# Substitutions in an antibody Fv against a winged helix-turn-helix protein

The starting design is an antibody Fv modeled against a winged helix-turn-helix domain-containing protein from Gammaproteobacteria.

Target: MDKLKRSQNQIIKDHLLTGQSITRWQAIELYRIATLPTRINQLENTGLTIQRKRVNKDGKHWNVYWIDADNLASGVQS

Starting design: VH: EVQLQQSGTVLARPGASVKMSCKASGYTFTDNAMHWVKQRPGQGLEWIGTIQPEVDVPSYNQKFKGKAKLTAVTSASTAYMEVSSLTNEDSAVYYCTRRVVTLDTIVTYWGQGTSVTVSS VL: DVLMTQTPLSLPVSLGDQASISCRSSQSLSEELGKLILEWYLQKPGQSPKLLIYKLSNRASGVPDRFSGSGSGTDFTLKISRVEAEDLGVYYCFQGVGKYTFGGGTKLEIK

This is the structural model for those sequences.
């Protein structure tokens, strides 16, 4: 079956390029990808500008990642 | 069921501002971005911008930077858009829309629209 | 920025006719079609837009099989094999990767 045709980086890229944000928990829940920070770093190395912000709630913290609209236009060109 | 309930019709004067709301129910508000779309009378659809509600961070179509301001209040499951310095060109129906993209499918949900009329 | 140009602007038909609506992008869309979020929306009078076709050719839930989408490169087409009264309204193509762009719309109306 062709699920292996789409790499983990490509799955996260497609998610971000459609204007959606993503957290580590969402990457695991939606895609079973446990290595979101690595995916983000590798995508940035290909030329994407990915925004992030730390959220602190109920004694927990995590990063939210997204691509700003101005940077979405740049991503399409590459 | 997922619902996006938008605030009511606005009649406004030139130079004023209007703030409209989009109250979400039936899903976890912070899971997805909220998008805003403009439609002038008899015209097509135009994307204004997107708010990421978990972080309350907007991004805008360049045409609407300085014109529109997007915010989100997670405790109220509500997204807001403020349109400032109103002119006749801002008379439109404004939609909020939730767009969910997964590996194999896309689902969209639209509010009923907020009509704004700016008197000349 | 990617511009989306629809033709025709108005498409008068008789019920039961086949209808074809064209959408052309100003730039060739990526060969990786799974990354290109090309969609078609229908807006009936007095209603919000509703998704018909997503990811080029997939029908949204509840959309009859008389609707089909196709295309590649810069050229995309929505076809309706037998127009019914419930199909009347304005159709928009939409590009959802990068900066979101709607086509200008095609009004499907009865002759």
């Amino acid at each position: 079956m062709d699920k292996l045709k789409r790499s983990q980086n490509q799955i996260i890229k497609d998610h971000l390029l459609t204007g959606q944000s993503i957290t580590r928990w969402q990457a695991i829940e939606l895609y079973r990808i446990a290595t979101l920070p690595t995916r983000i770093n590798q995508l940035e190395n290909t030329g994407l500008t990915i925004q992030r912000k730390r959220v602190n709630k109920d004694g927990k913290h995590w990063n939210v990642y997204w691509i700003d609209a101005d940077n979405l236009a740049s991503g399409v060109q590459s | 069921e997922v619902q996006l309930q938008q605030s009511g019709t606005v009649l406004a004067r030139p130079g004023a501002s209007v703030k409209m709301s989009c109250k979400a129910s039936g899903y976890t508000f912070t899971d997805n971005a909220m998008h805003w779309v403009k439609q002038r009378p008899g015209q097509g659809l135009e994307w204004i911008g997107t708010i990421q509600p978990e972080v309350d961070v907007p991004s805008y179509n360049q045409k609407f930077k300085g014109k529109a301001k997007l915010t989100a209040v997670t405790s109220a499951s509500t997204a807001y858009m403020e349109v400032s310095s109103l002119t006749n060109e801002d008379s439109a129906v404004y939609y909020c829309t939730r767009r969910v993209v997964t590996l194999d499918t896309i689902v969209t949900y639209w509010g009923q629209g907020t009509s704004v009329t700016v008197s000349s | 920025d990617v511009l989306m140009t629809q033709t025709p602007l108005s498409l008068p038909v008789s019920l039961g006719d086949q209808a074809s609506i064209s959408c052309r992008s100003s730039q060739s869309l990526s060969e990786e079609l799974g990354k290109l979020i090309l969609e078609w929306y229908l807006q009936k009078p007095g209603q919000s837009p509703k998704l018909l076709i997503y990811k080029l050719s997939n029908r949204a839930s509840g959309v009859p099989d008389r609707f089909s989408g196709s295309g590649s490169g810069t050229d995309f087409t929505l076809k309706i094999s037998r127009v019914e009264a419930e199909d009347l309204g304005v159709y928009y193509c939409f590009q959802g990767v990068g900066k979101y762009t709607f086509g200008g719309g095609t009004k499907l109306e009865i002759k």

Numbering runs sequentially along each chain. The structures are computed, so every effect on binding is a prediction rather than a measurement.

CDR-H2 lies across the target's strands, where VH E54, V55 and V57 together cover K53, W62, V64 and W66. CDR-H3 and CDR-L3 meet the target around L17, T18 and the G19–S21 loop. Farther out, VH L103 rests on target I11 and Y31, and VH K65 pairs with target D70. Each variant is built on the best design so far, the incumbent.

## VH S59D / VL G98N

VH S59 in CDR-H2 sits against target A69, and VL G98 in CDR-L3 shares a backbone hydrogen bond with target L17. In the prediction, replacing both seems to hurt binding badly.

No reliable pose emerges. Aspartate may be repelled by nearby target D70, or asparagine may not fit where glycine does, but the two cannot be separated.

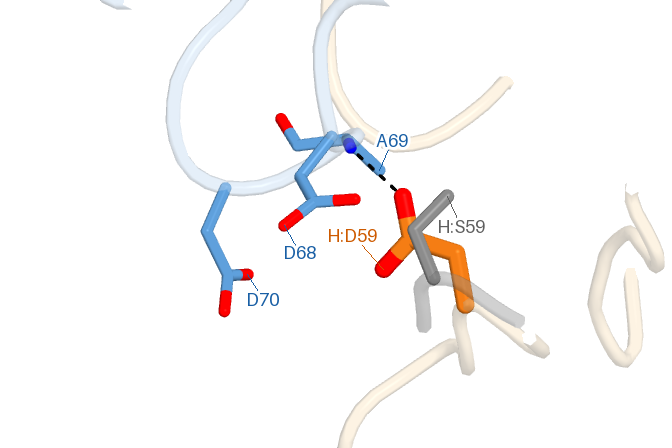
VH S59D beside target D68, A69 and D70, with the old side chain gray, the new one orange and target residues blue. Each close-up shows one of several predicted models, with close polar atoms joined by dashes; only those that persist from model to model count as bonds in the text.

## VH M34I/Q52L

VH M34 in CDR-H1 has no lasting target contact. VH Q52 in CDR-H2 hydrogen-bonds to target S21 and the G19 backbone while leaning on W66. My guess from the models is that this pair strengthens binding, and it becomes the incumbent.

VH I34 stays off the target, while L52 trades the hydrogen bonds for packing against S21 and W66. The backbones of VH A33 and R99 now bond to target Q20 in place of V101, and that of VH L103 bonds to target R6. Leucine plausibly suits the tryptophan surface, though I34 may contribute indirectly.

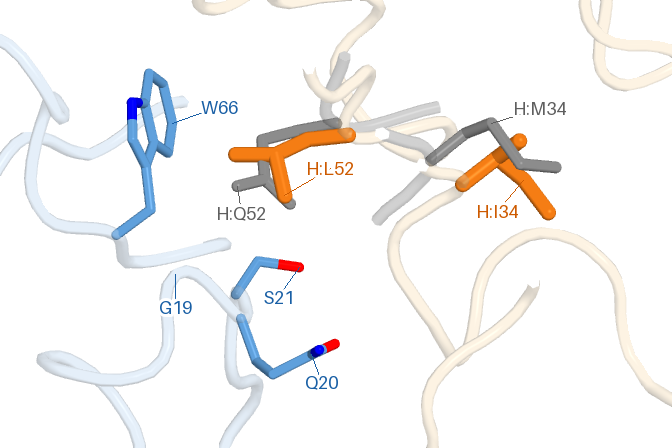
VH Q52L and M34I with target G19, Q20, S21 and W66.

## VH R99H

VH R99 in CDR-H3 bonds to target Q20 through its backbone. The R99H variant will presumably show predicted binding on par with the incumbent, which stays.

Histidine keeps the same bond, suggesting that this contact does not need arginine's length or charge.

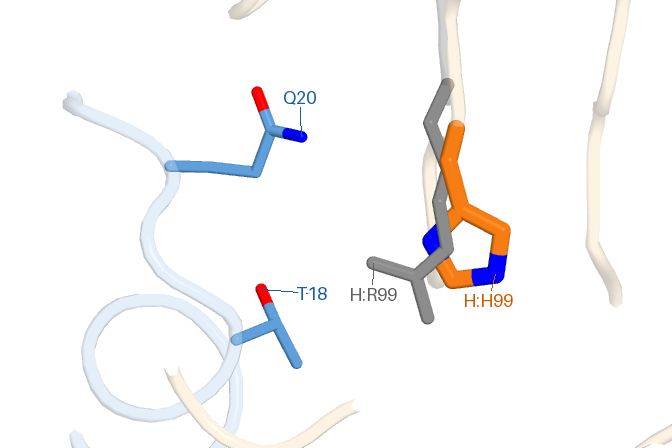
VH R99H near target T18 and Q20.

## VH E54G / VL G96A

VH E54 hydrogen-bonds to target W62 and lies against W62 and V64. VL G96 in CDR-L3 only grazes target L17 and T18. The pair is predicted to reduce affinity sharply compared with the incumbent.

The complex cannot be placed with confidence. Glycine removes a side chain from the strand surface, and alanine adds a methyl where room may be scarce. Either could be responsible.

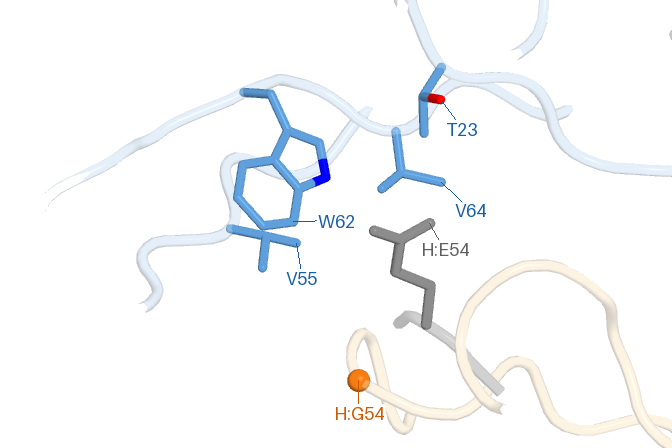
VH E54G with target T23, V55, W62 and V64.

## VH L52N

VH L52 nestles against target S21 and W66. Given asparagine here, the binder is expected to bind the target worse, so leucine stays.

VH N52 hydrogen-bonds to S21 but gives up the W66 packing. The bonds from VH A33 and R99 to target Q20 disappear, while the one from V101 returns and VL L33 meets target L17. This single substitution suggests that nonpolar coverage of W66 is worth more than a polar bond to S21.

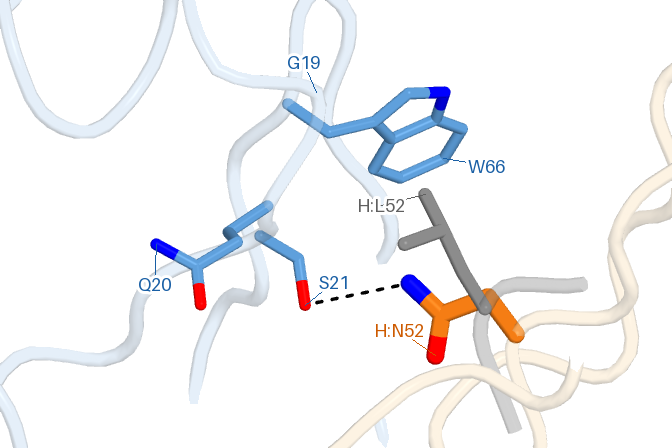
VH L52N among target G19, Q20, S21 and W66.

## VH V55Y / VL Q27N

VH V55 fits against target K53, V64 and W66, while VL Q27 in CDR-L1 brushes target V76 and Q77. As modeled, the pair seems to hurt binding severely.

No dependable pose remains. A tyrosine ring overcrowding the valine's site is the likelier explanation, but it is not tested alone.

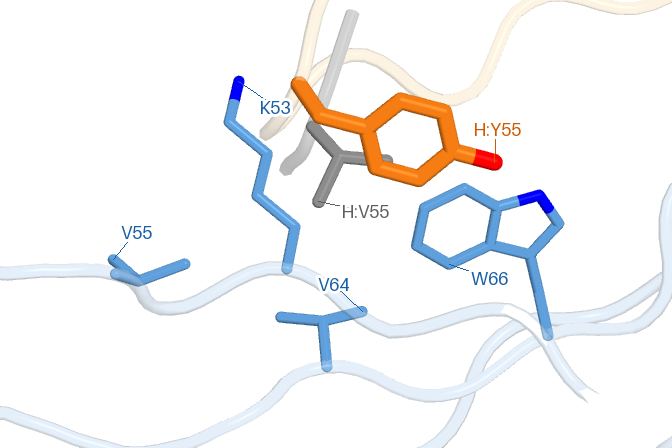
VH V55Y facing target K53, V55, V64 and W66.

## VL G96R

VL G96 lies just within reach of target L17 and T18. My reading of the prediction is that G96R greatly weakens binding, and it is dropped.

Arginine presses on T18, and neighboring VL V97 loses its contact with L17. A side chain here probably wedges CDR-L3 away from the end of the target helix.

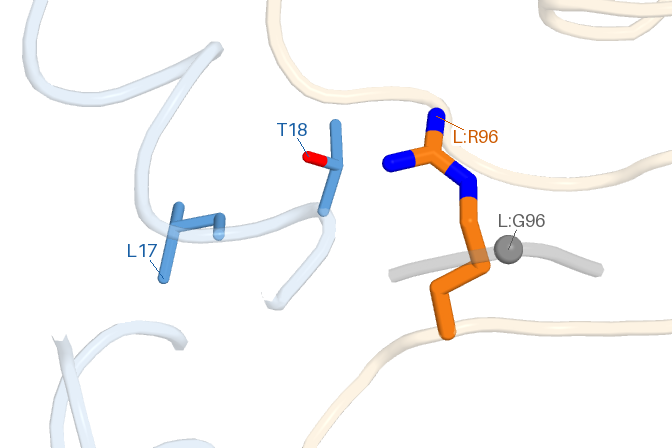
VL G96R beside target L17 and T18.

## VH A33N / VL E32L/K99F

VH A33 in CDR-H1 bonds to target Q20 through its backbone, and VL E32 in CDR-L1 has no consistent contact. VL K99 in CDR-L3 touches target A69 and forms a salt bridge with D70. This variant is expected to bind about as well as the incumbent and is not kept.

The pose shifts. VH N33 bonds to the target G19 backbone, VL L32 covers target D14, L17 and T18, and VL F99 meets target A73. The new packing may offset the loss of the salt bridge and of the backbone bonds from VH R99 and L103.

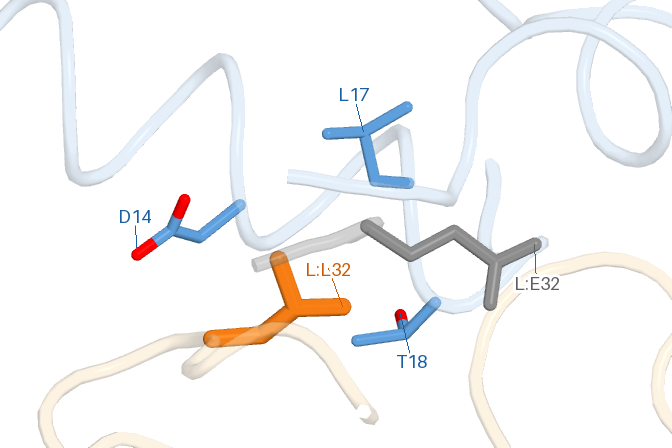
VL E32L with target D14, L17 and T18, the old binder laid onto the new pose.

## VH E54D/T102S / VL L33I

VH E54 engages target W62 and V64, VH T102 in CDR-H3 skims target L30 and Y31, and VL L33 in CDR-L1 rests on target V76. These substitutions are predicted to preserve affinity, leaving the incumbent in place.

The shorter VH D54 bonds to S21 instead of W62 and still touches V64. VH S102 skims Y31, and VL I33 keeps V76. Finding another hydrogen-bond partner may be what makes aspartate acceptable.

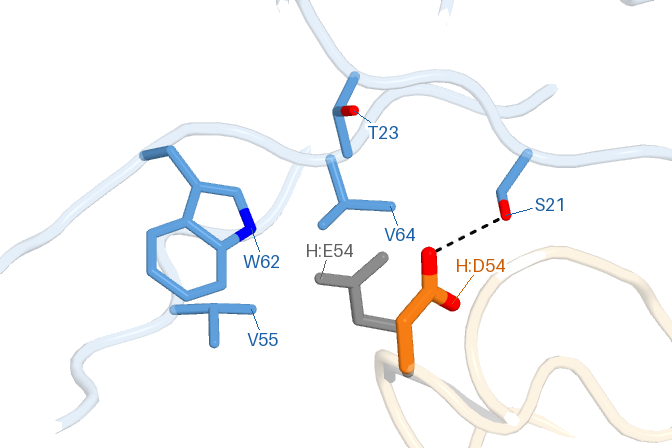
VH E54D with target S21, T23, V55, W62 and V64.

## VH A33I

VH A33 offers its backbone to target Q20. With isoleucine there, the modeled binder will likely bind worse, so alanine stays.

VH I33 packs against Q20 without the hydrogen bond, and target L17 loses VL V97 while gaining VL L33. Branched bulk may hold the target loop away, whereas the earlier asparagine, in a shifted pose, could bond to it.

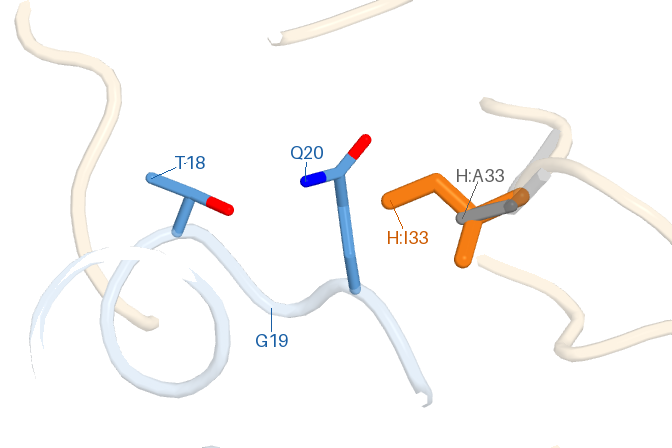
VH A33I next to target T18, G19 and Q20.

## VH D104W / VL Q27L

VH D104 in CDR-H3 has no regular partner on the target, and VL Q27 lightly touches target V76 and Q77. The pair seems not to matter for predicted binding and is set aside.

Neither new side chain settles on the target. VL K99 adds packing on target D70, while VH L103 loses its bond to target R6. Hydrophobic bulk apparently offers little without a surface to meet.

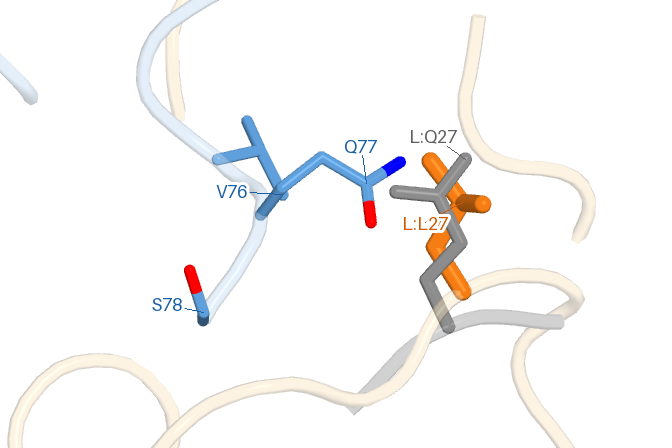
VL Q27L near target V76, Q77 and S78.

## VL L33I/G96D

VL L33 contacts target V76, and VL G96 sits at the edge of target L17 and T18. My guess from the modeling is that the pair weakens binding, so the incumbent holds.

VL I33 leaves V76 and only grazes L17, while D96 pushes against T18. Suspicion falls on the aspartate, since L33I appeared in a neutral variant and arginine at VL 96 fared poorly alone.

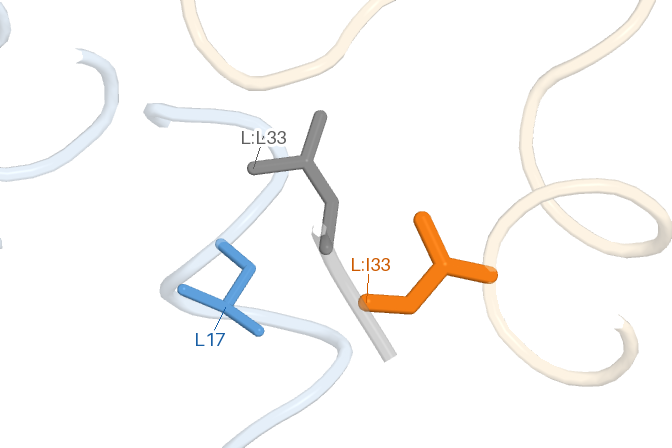
VL L33I near target L17, the old binder laid onto the new pose.

## VH D31T/V55I/V57I

The backbone of VH D31 in CDR-H1 bonds to target Q26. VH V55 covers target K53, V64 and W66, and VH V57 also lies on W66. This variant is expected to show weaker binding than the incumbent and is discarded.

Both isoleucines keep the valines' partners, but VH T31 scarcely reaches Q26. The salt bridge from VH K65 to target D70 breaks, one forms between VL E32 and target K13, and VL V97 moves from target L17 to L72. The lost bonds or the extra bulk could be responsible.

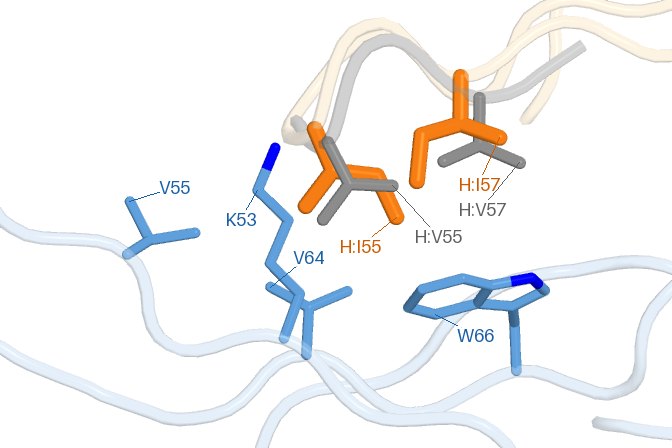
VH V55I and V57I over target K53, V55, V64 and W66.

## VL L29F

VL L29 in CDR-L1 makes no sustained contact with the target. L29F is predicted to enhance affinity and becomes the incumbent.

Phenylalanine reaches V76 in the target's C-terminal loop. The added nonpolar contact plausibly explains the gain, which comes despite losing the bridge between VH K65 and target D70.

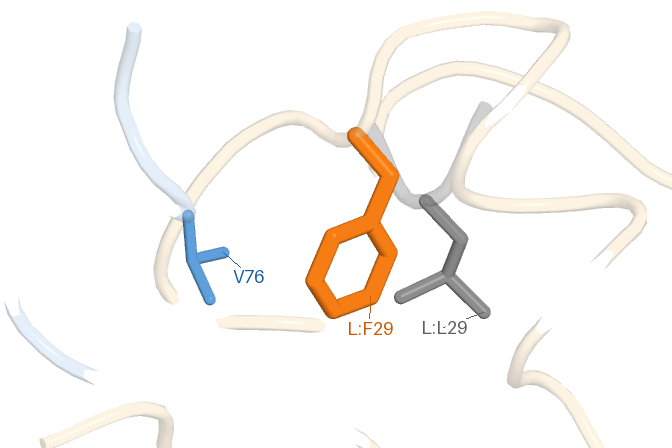
VL L29F with target V76.

## VL F29W/K99F

VL F29 rests on target V76, and VL K99 both packs against target D70 and forms a salt bridge with it. Given these two substitutions, the binder is expected to bind worse, and neither is kept.

VL W29 hardly touches V76, and F99 lies on target A69 without the charge pair. VL L36 also loses target L17, and VH D104 loses a salt bridge to target R6. Tryptophan may be too large, and K99F may need the compensation it seemed to have earlier, but neither is isolated.

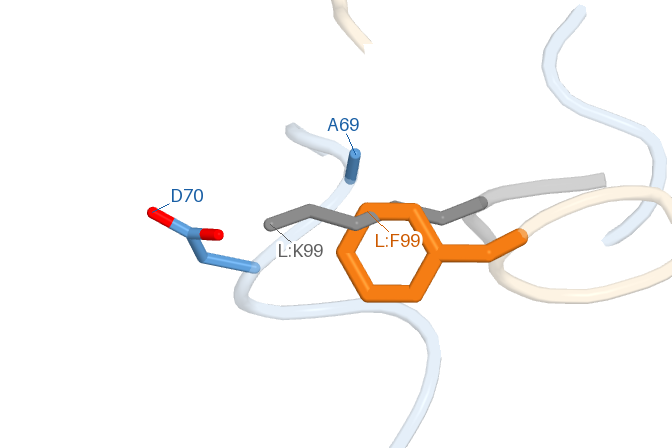
VL K99F beside target A69 and D70.

## VH R99K / VL V97Y/Y100P

VH R99 bonds through its backbone to target Q20. In CDR-L3, VL V97 touches target L17 and L72, and VL Y100 hydrogen-bonds to the target T18 backbone. In the prediction, this trio seems to help binding, and it becomes the incumbent.

VH K99 keeps the Q20 bond, and VL Y97 lies on both leucines. VL P100 makes no lasting contact, and the bridge from VH D104 to target R6 is lost. The ring may cover the leucines more fully, and proline may stiffen the loop, but no one substitution can be credited.

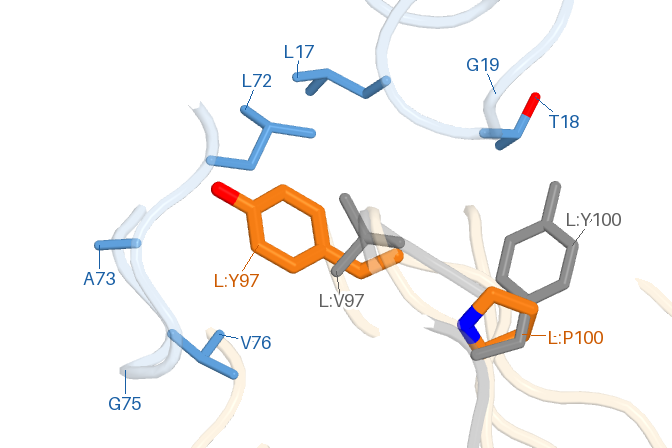
VL V97Y and Y100P with target L17, T18, G19, L72, A73, G75 and V76.

## The resulting design

The best design overall carries VH M34I/Q52L/R99K and VL L29F/V97Y/Y100P. It is predicted to bind far better than the start, with a confidently modeled interface.

Final design: VH: EVQLQQSGTVLARPGASVKMSCKASGYTFTDNAIHWVKQRPGQGLEWIGTILPEVDVPSYNQKFKGKAKLTAVTSASTAYMEVSSLTNEDSAVYYCTRKVVTLDTIVTYWGQGTSVTVSS VL: DVLMTQTPLSLPVSLGDQASISCRSSQSFSEELGKLILEWYLQKPGQSPKLLIYKLSNRASGVPDRFSGSGSGTDFTLKISRVEAEDLGVYYCFQGYGKPTFGGGTKLEIK

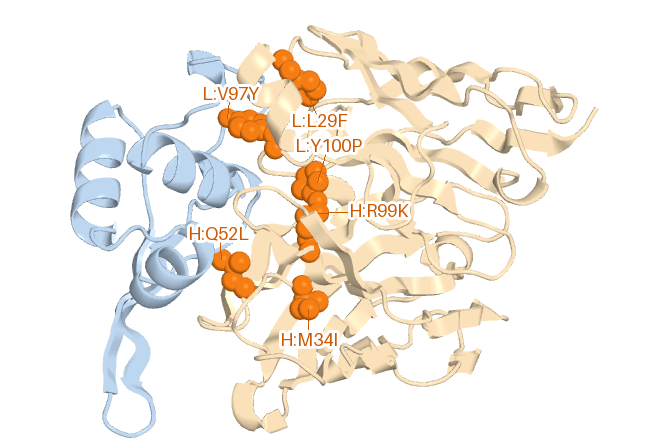
The whole final complex, with the target pale blue, the binder pale orange and side chains that differ from the start as orange spheres.

## What this target wants

On the target strands, the predictions favor compact nonpolar side chains: leucine at VH 52 and valines at VH 55 and 57, all meeting W66. An acidic residue suits VH 54, with glutamate reaching target W62. Backbone bonds from VH A33 and K99 hold target Q20, and VH 99 accepts several side chains. VH L103 covers target I11 and Y31, while VH K65 and VL K99 both pair with target D70 in the final model.

Around target L17 and T18, the predictions favor keeping glycine at VL 96 and probably 98, with VL L36 and Y97 supplying nonpolar cover. Phenylalanine is favored at VL 29, although its V76 contact is not among those seen in the final model.

The clearest things to avoid are arginine at VL 96, asparagine at VH 52 and isoleucine at VH 33. On the weaker evidence of combined variants, the predictions also disfavor any other side chain at VL 96, enlarging VH 55, glycine at VH 54, aspartate at VH 59 and tryptophan at VL 29.